# Mutating a nanobody against thioredoxin peroxidase

Target, thioredoxin peroxidase from saccharomyceta: MRSLRLGAKRFSVLSARRIAVGDAIPSAQLSKRGPGDTVDIAERVKAGKHLIVGVPGAFSPACSASHVPGYLVAWKTLHDKGVEGIHVVAVNDAFVTSAWAQSLGAEGSLEILADPAGEFTRAIDMEFDASKFFGNPRSKRYAMLVEDGRVKKIFLEPDSTGLDVSRAEEVARNI

Starting nanobody (both chains are numbered sequentially): DVQLQASGGGSVQAGGSLRLSCVASQNLRSLGYMGWYRQVPGSQRERVALIYEDLTNYAGSVEGRFTISRDNAKNSIYLQMNNLKPEDSAVYYCRAMSSGDYWGQGTQVTVSS

Co-folded model of the target and the binder:
Amino acid sequence: MRSLRLGAKRFSVLSARRIAVGDAIPSAQLSKRGPGDTVDIAERVKAGKHLIVGVPGAFSPACSASHVPGYLVAWKTLHDKGVEGIHVVAVNDAFVTSAWAQSLGAEGSLEILADPAGEFTRAIDMEFDASKFFGNPRSKRYAMLVEDGRVKKIFLEPDSTGLDVSRAEEVARNI
Amino acid sequence: DVQLQASGGGSVQAGGSLRLSCVASQNLRSLGYMGWYRQVPGSQRERVALIYEDLTNYAGSVEGRFTISRDNAKNSIYLQMNNLKPEDSAVYYCRAMSSGDYWGQGTQVTVSS
């Protein structure tokens, strides 16, 4: 029993600390098309300019009707500003996020990734207690501009679930 | 409730053109993101084009050949389809993503070689 891993815990420090400008994106396995189809988000954004977009839930009204469709229509504008990839992250299983991506027609413009255990979301301290509405902790709504694996700008909704500063139009205007 | 009426489908030879129309029952300014999807029997619906204000997004297979547009005065969006190919044959659906998710009835496009 090693509770040990005392040294390891120090190295994984502050996984509960909110990610800030200048921080590296932590390594975490996210699922793309199914539970066995994983990608490491840190490797995904290691080089070039990327957007990571956190949402409270796949298929939820604001996410499905406004937030993510905004990034679909803004894709070319963001790409012309140097954004090479847009990565939407939801605390859901990959079967749900895969069906959601298909419903939106996301393929070819942005990718939707599942964080089924909330590992990435907790590692960047973007989790909030959504149990009353969703039945489990979920991601706050945010967008992050990442350059060469490090956070350059964070658009975090002040009330966790609103849709204002992280809206694609606002992000495009401010990057 | 938003109702969407799609029209303009038909049969054309490869290389031809068609223009699809979708009339909404509400002012387009009160609607959010709109677009066109298409479906071949036995397959899932796929995105063709999306529009919001002056921003557009196209599937790679249609970019450069199709143009989505909107006319707020007529509460309509359009899909101009040029240089049509047999693989463009499908049922085309318009969609509005506002406070809800609304689909029009499909309109058949058939492109013969």

Every structure and binding outcome here is a computed prediction, and none comes from a measurement.

## 1. N57D

Asn57, in the nanobody's CDR2, rests against target Leu72 and forms hydrogen bonds with that residue's backbone and with target Ser109. With aspartate in its place, predicted binding is reduced, and the starting design remains the incumbent.

The mutant has no reliable placement on the target. Aspartate has nearly the shape of asparagine, but it is charged and its side chain cannot donate a hydrogen bond, so the amide probably matters.

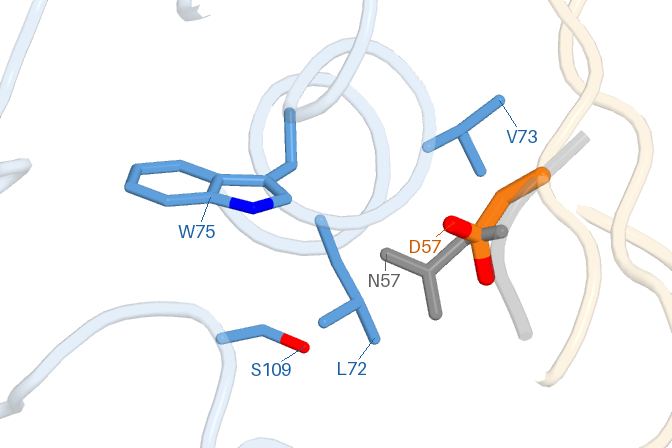
N57D is shown with the old side chain in gray, the new one in orange, and target Leu72, Val73, Trp75 and Ser109 in blue. Here and below, any dashes link polar atoms that lie close in one sampled model; some don't hold up in repeat predictions, and the text doesn't count them.

## 2. N57L

Leucine replaces the same asparagine, offering target Leu72 and Ser109 a nonpolar group of similar size. This mutant ranks lower than the incumbent.

Its binding geometry is uncertain. Leucine could in principle lie against Leu72, but hydrophobic contact apparently does not make up for the amide's hydrogen bonds.

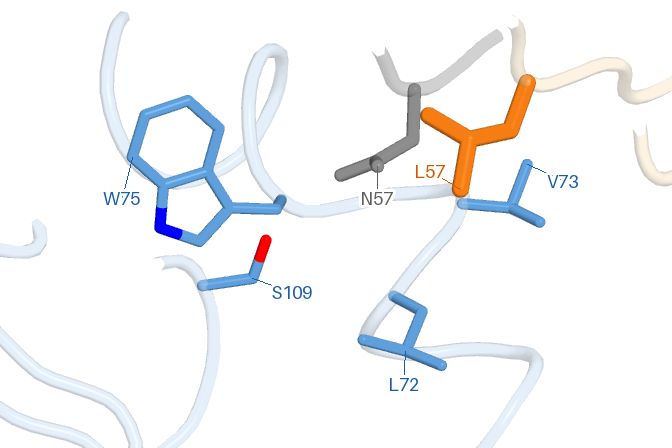
N57L appears beside target Leu72, Val73, Trp75 and Ser109.

## 3. R95G

Binder Arg95, in CDR3, hydrogen-bonds to the backbone and side chain of target Ser103. When it becomes glycine, the modelled interaction gets weaker.

No dependable complex emerges. Loss of the bonds to Ser103 is a likely cause, although glycine may also loosen the base of the loop.

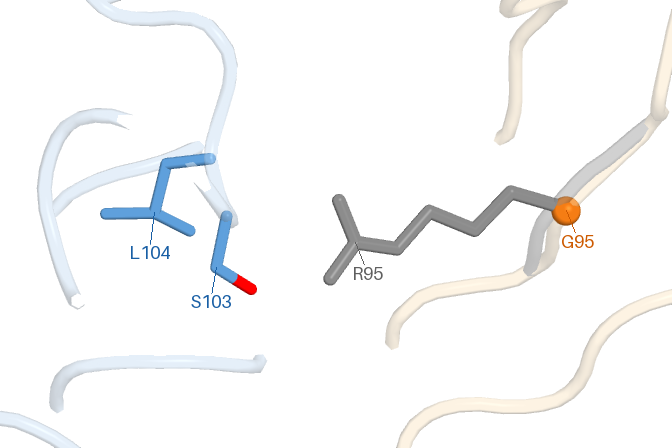
R95G, laid onto the earlier design's pose, is shown with target Ser103 and Leu104.

## 4. Y33N

Tyr33, in CDR1, lies across target Ser66, Pro69, Gly70 and Val73 and hydrogen-bonds to Glu169. Changing it to asparagine reduces predicted binding.

The new contacts cannot be assigned with confidence. A short polar side chain is probably a poor cover for the largely nonpolar helical surface beneath the ring.

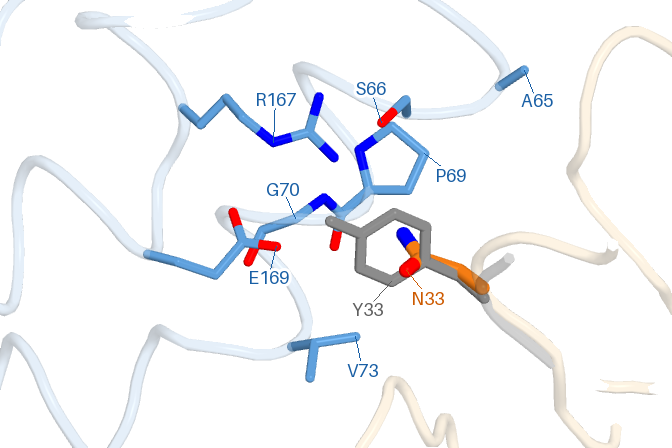
Y33N is drawn with target residues including Ser66, Pro69, Gly70, Val73 and Glu169.

## 5. N57H

Histidine takes the place of binder Asn57, which bonds to the target's Leu72 backbone and Ser109. The mutant ranks below the incumbent.

Its position on the target is unresolved. Histidine can both donate and accept hydrogen bonds, so the result suggests that the site also depends on the size and geometry of the amide.

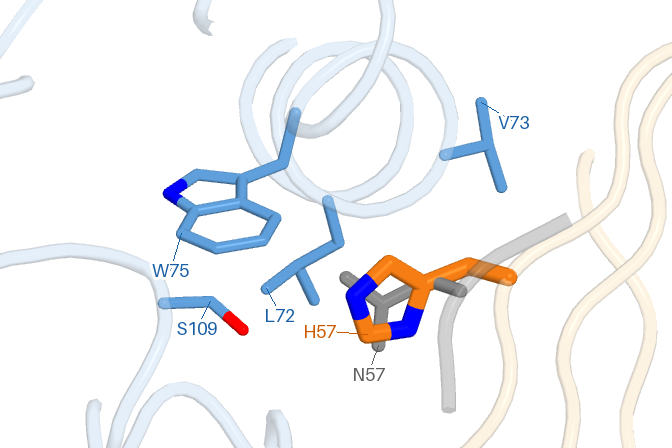
Target Leu72, Val73, Trp75 and Ser109 are shown around N57H.

## 6. G32K

Gly32, in CDR1, has no consistent contact with the target. With lysine here, predicted binding is improved, and G32K becomes the incumbent.

The lysine only grazes target Ser66, too little to explain the gain. Replacing a flexible glycine may help set the conformation of the loop that carries Tyr33.

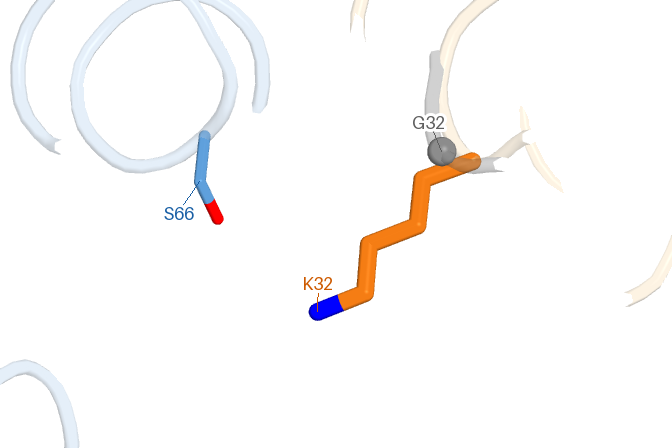
G32K is shown with target Ser66.

## 7. M97L

In the G32K incumbent, Met97 of CDR3 sits against target Ala65 and Pro69. Substituting leucine makes the modelled interaction weaker.

Leu97 keeps the contact with Pro69 but loses Ala65, while binder Tyr33 gains a hydrogen bond to the backbone of target Ser66. The shorter, branched side chain seems to cover too little of this patch, and the added bond does not compensate.

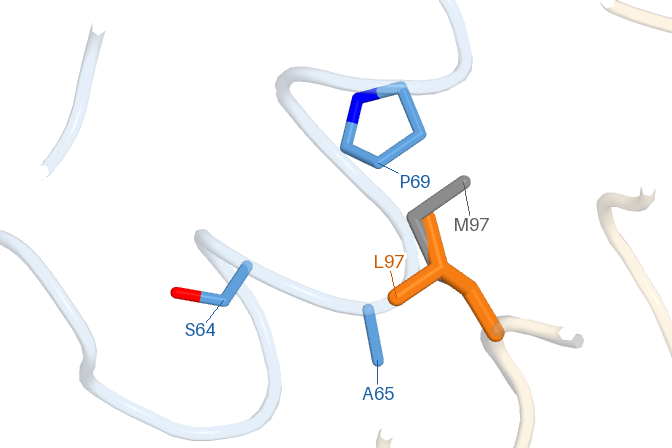
M97L appears with target Ser64, Ala65 and Pro69.

## 8. Y52V

Binder Tyr52, in CDR2, contacts target Val73 in the incumbent and is changed to valine. Predicted binding is greatly reduced.

The mutant finds no convincing binding arrangement. Valine is hydrophobic too, so the missing property is probably the reach or breadth of the tyrosine side chain.

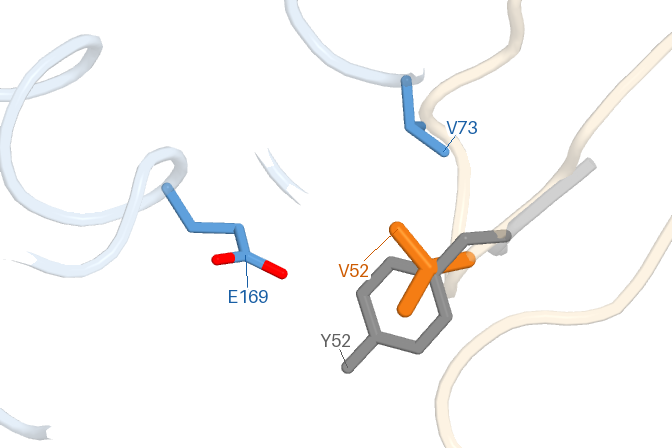
Y52V is drawn alongside target Val73 and Glu169.

## 9. Y33F

This mutation removes the hydroxyl from binder Tyr33, whose ring covers target Ser66, Pro69, Gly70 and Val73. The resulting design ranks lower.

Phe33 retains all of those contacts and adds target Ala65. The tyrosine's hydrogen bond to Glu169 is not seen in this incumbent, so its loss cannot simply be blamed. The contacts leave the result unexplained.

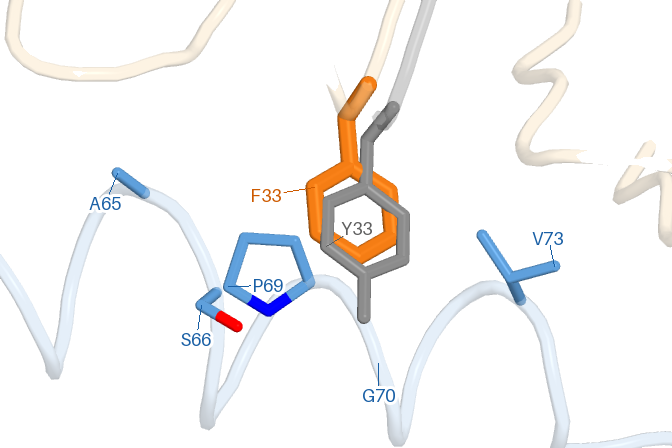
Y33F is shown against target Ala65, Ser66, Pro69, Gly70 and Val73.

## 10. Y33G

Glycine at binder position 33 removes the whole side chain that lies over target Ser66, Pro69, Gly70 and Val73. The modelled interaction gets much weaker.

No trustworthy placement is found. The helical patch presumably loses its cover, and CDR1 may become more mobile as well.

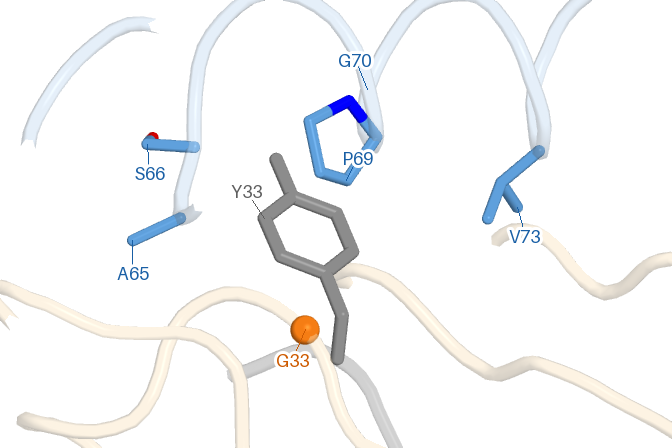
Target Ala65, Ser66, Pro69, Gly70 and Val73 are drawn near Y33G.

## 11. N57R

Binder Asn57, still bonded to the target's Leu72 backbone and Ser109, is changed to arginine. This mutant ranks far lower than the incumbent.

Its contacts are uncertain, but a long, charged side chain is unlikely to fit where a compact amide meets the target backbone. Together with aspartate, leucine and histidine, it points to a site that needs both small size and neutral hydrogen-bonding groups.

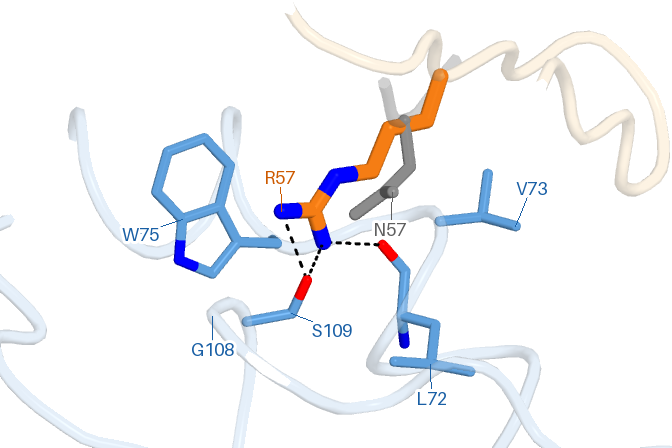
N57R appears with target Leu72, Val73, Trp75, Gly108 and Ser109.

## 12. T56F

Thr56, in CDR2, only brushes target Val73. On its replacement by phenylalanine, the modelled interaction gets stronger, and G32K+T56F is carried forward.

Phe56 makes just glancing contact with target Val73 and Lys76, which does not clearly account for the improvement. An indirect effect is possible, since its binder neighbours Leu55 and Asn57 both engage the target.

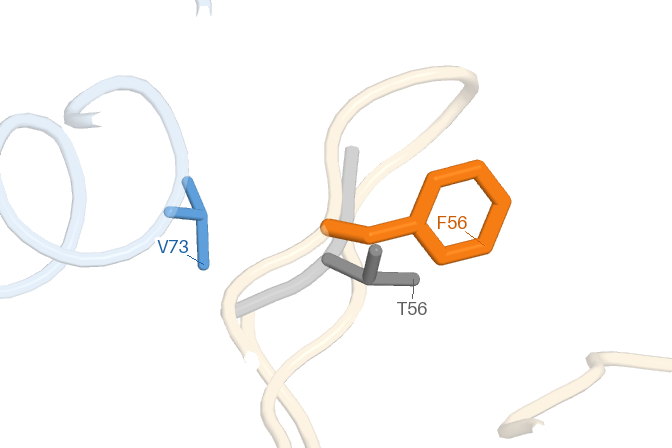
T56F is shown with target Val73.

## 13. Y33I

In the G32K+T56F incumbent, binder Tyr33 covers target Ser66, Pro69, Gly70 and Val73 and again hydrogen-bonds to Glu169. Isoleucine in its place leaves predicted binding essentially unchanged, and the incumbent keeps its tyrosine.

Ile33 touches only Pro69 and Val73. Elsewhere, binder Tyr52 loses contact with target Glu169, and binder Met97 with target Ala65. Nonpolar contact with Pro69 and Val73 may be the main job of position 33. Hydrophobicity cannot be the whole explanation, however, because phenylalanine ranks below tyrosine, albeit in the previous incumbent.

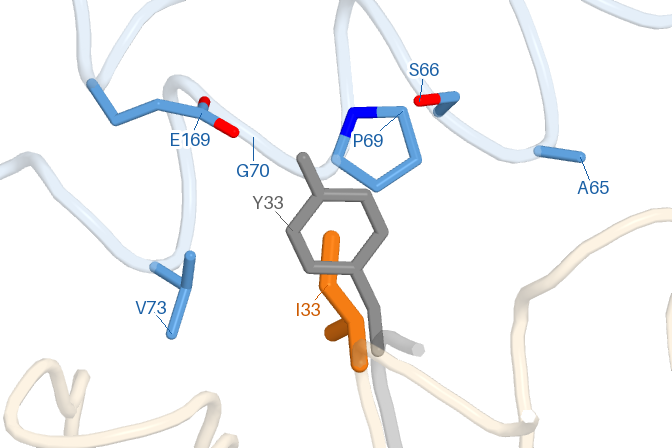
Y33I is drawn with target Ala65, Ser66, Pro69, Gly70, Val73 and Glu169.

## 14. Y33K

Lysine replaces binder Tyr33, removing the ring over target Ser66, Pro69, Gly70 and Val73 and the hydroxyl near Glu169. Predicted binding is sharply reduced.

The complex is too uncertain to interpret in detail. Although lysine could in principle pair with Glu169, placing a flexible, charged side chain over proline and valine probably costs more than such a pair would return.

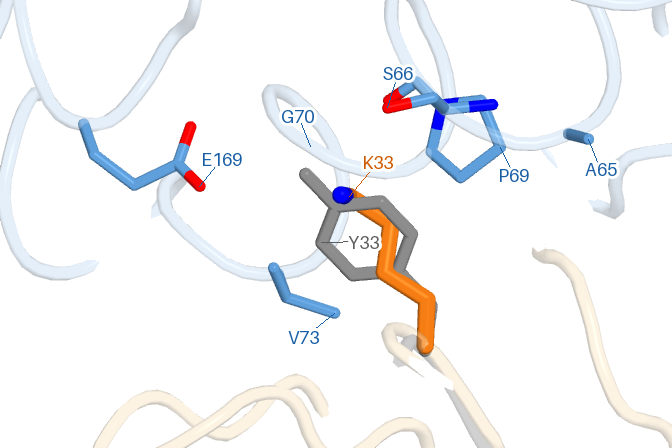
Y33K appears beside target Ala65, Ser66, Pro69, Gly70, Val73 and Glu169.

## 15. M97F

Binder Met97, in contact with target Ala65 and Pro69, becomes phenylalanine. The mutant ranks far higher and takes over as the incumbent.

Phe97 touches both Ala65 and Pro69. A broad, rigid ring plausibly covers them better than flexible methionine does, whereas leucine misses Ala65. Elsewhere, binder Lys32 gains a salt bridge to target Glu169, and binder Leu55 gains contact with target Thr77. Part of the benefit may therefore come from a small shift in how the whole nanobody sits.

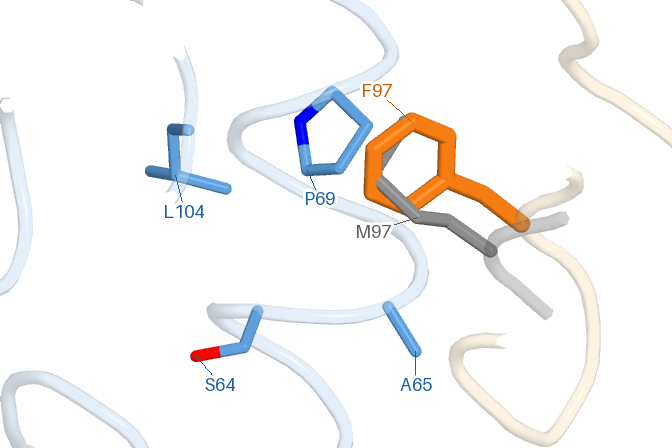
M97F is shown with target Ser64, Ala65, Pro69 and Leu104.

## The resulting design

The best design overall is G32K+T56F+M97F, which ranks far above the starting nanobody and has a confidently predicted interface.

Its sequence: DVQLQASGGGSVQAGGSLRLSCVASQNLRSLKYMGWYRQVPGSQRERVALIYEDLFNYAGSVEGRFTISRDNAKNSIYLQMNNLKPEDSAVYYCRAFSSGDYWGQGTQVTVSS

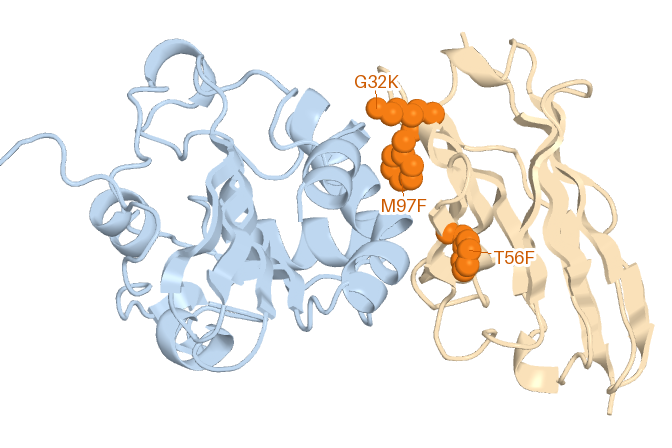
The whole final complex is shown with the target in pale blue, the binder in pale orange, and the side chains from G32K+T56F+M97F as orange spheres.

## What this target wants from a binder

The predictions favor broad nonpolar coverage of the target's largely helical surface from Ala65 to Thr77. Binder Phe97 covers Ala65 and Pro69, while Tyr33 extends from Ser66 to Val73 and bonds to Glu169. Binder Leu50, Tyr52 and Leu55 gather around target Val73. Among the residues tried, aromatic side chains do best at positions 52 and 97, and position 33 takes tyrosine or, about equally well, isoleucine.

They also favor keeping the hydrogen bonds beside this patch, especially those to the target backbone. Position 57 prefers the compact amide of asparagine for Leu72 and Ser109, and Arg95 reaches target Ser103. In the binder's framework, Tyr37, Gln44, Arg45 and Arg47 bond to the target stretch from Gln102 to Ser109, although no mutant tests their importance.

At the margins, binder Lys32 and Phe56 each improve predicted binding despite little direct contact when introduced. Lys32 ultimately pairs with target Glu169, but it also lies near the like charge of target Arg167.

The changes to avoid, by these predictions, are replacing Asn57 with a charged, nonpolar or bulkier residue, cutting back Tyr52 or Arg95, putting leucine at position 97, and putting glycine, asparagine, lysine or even phenylalanine at position 33.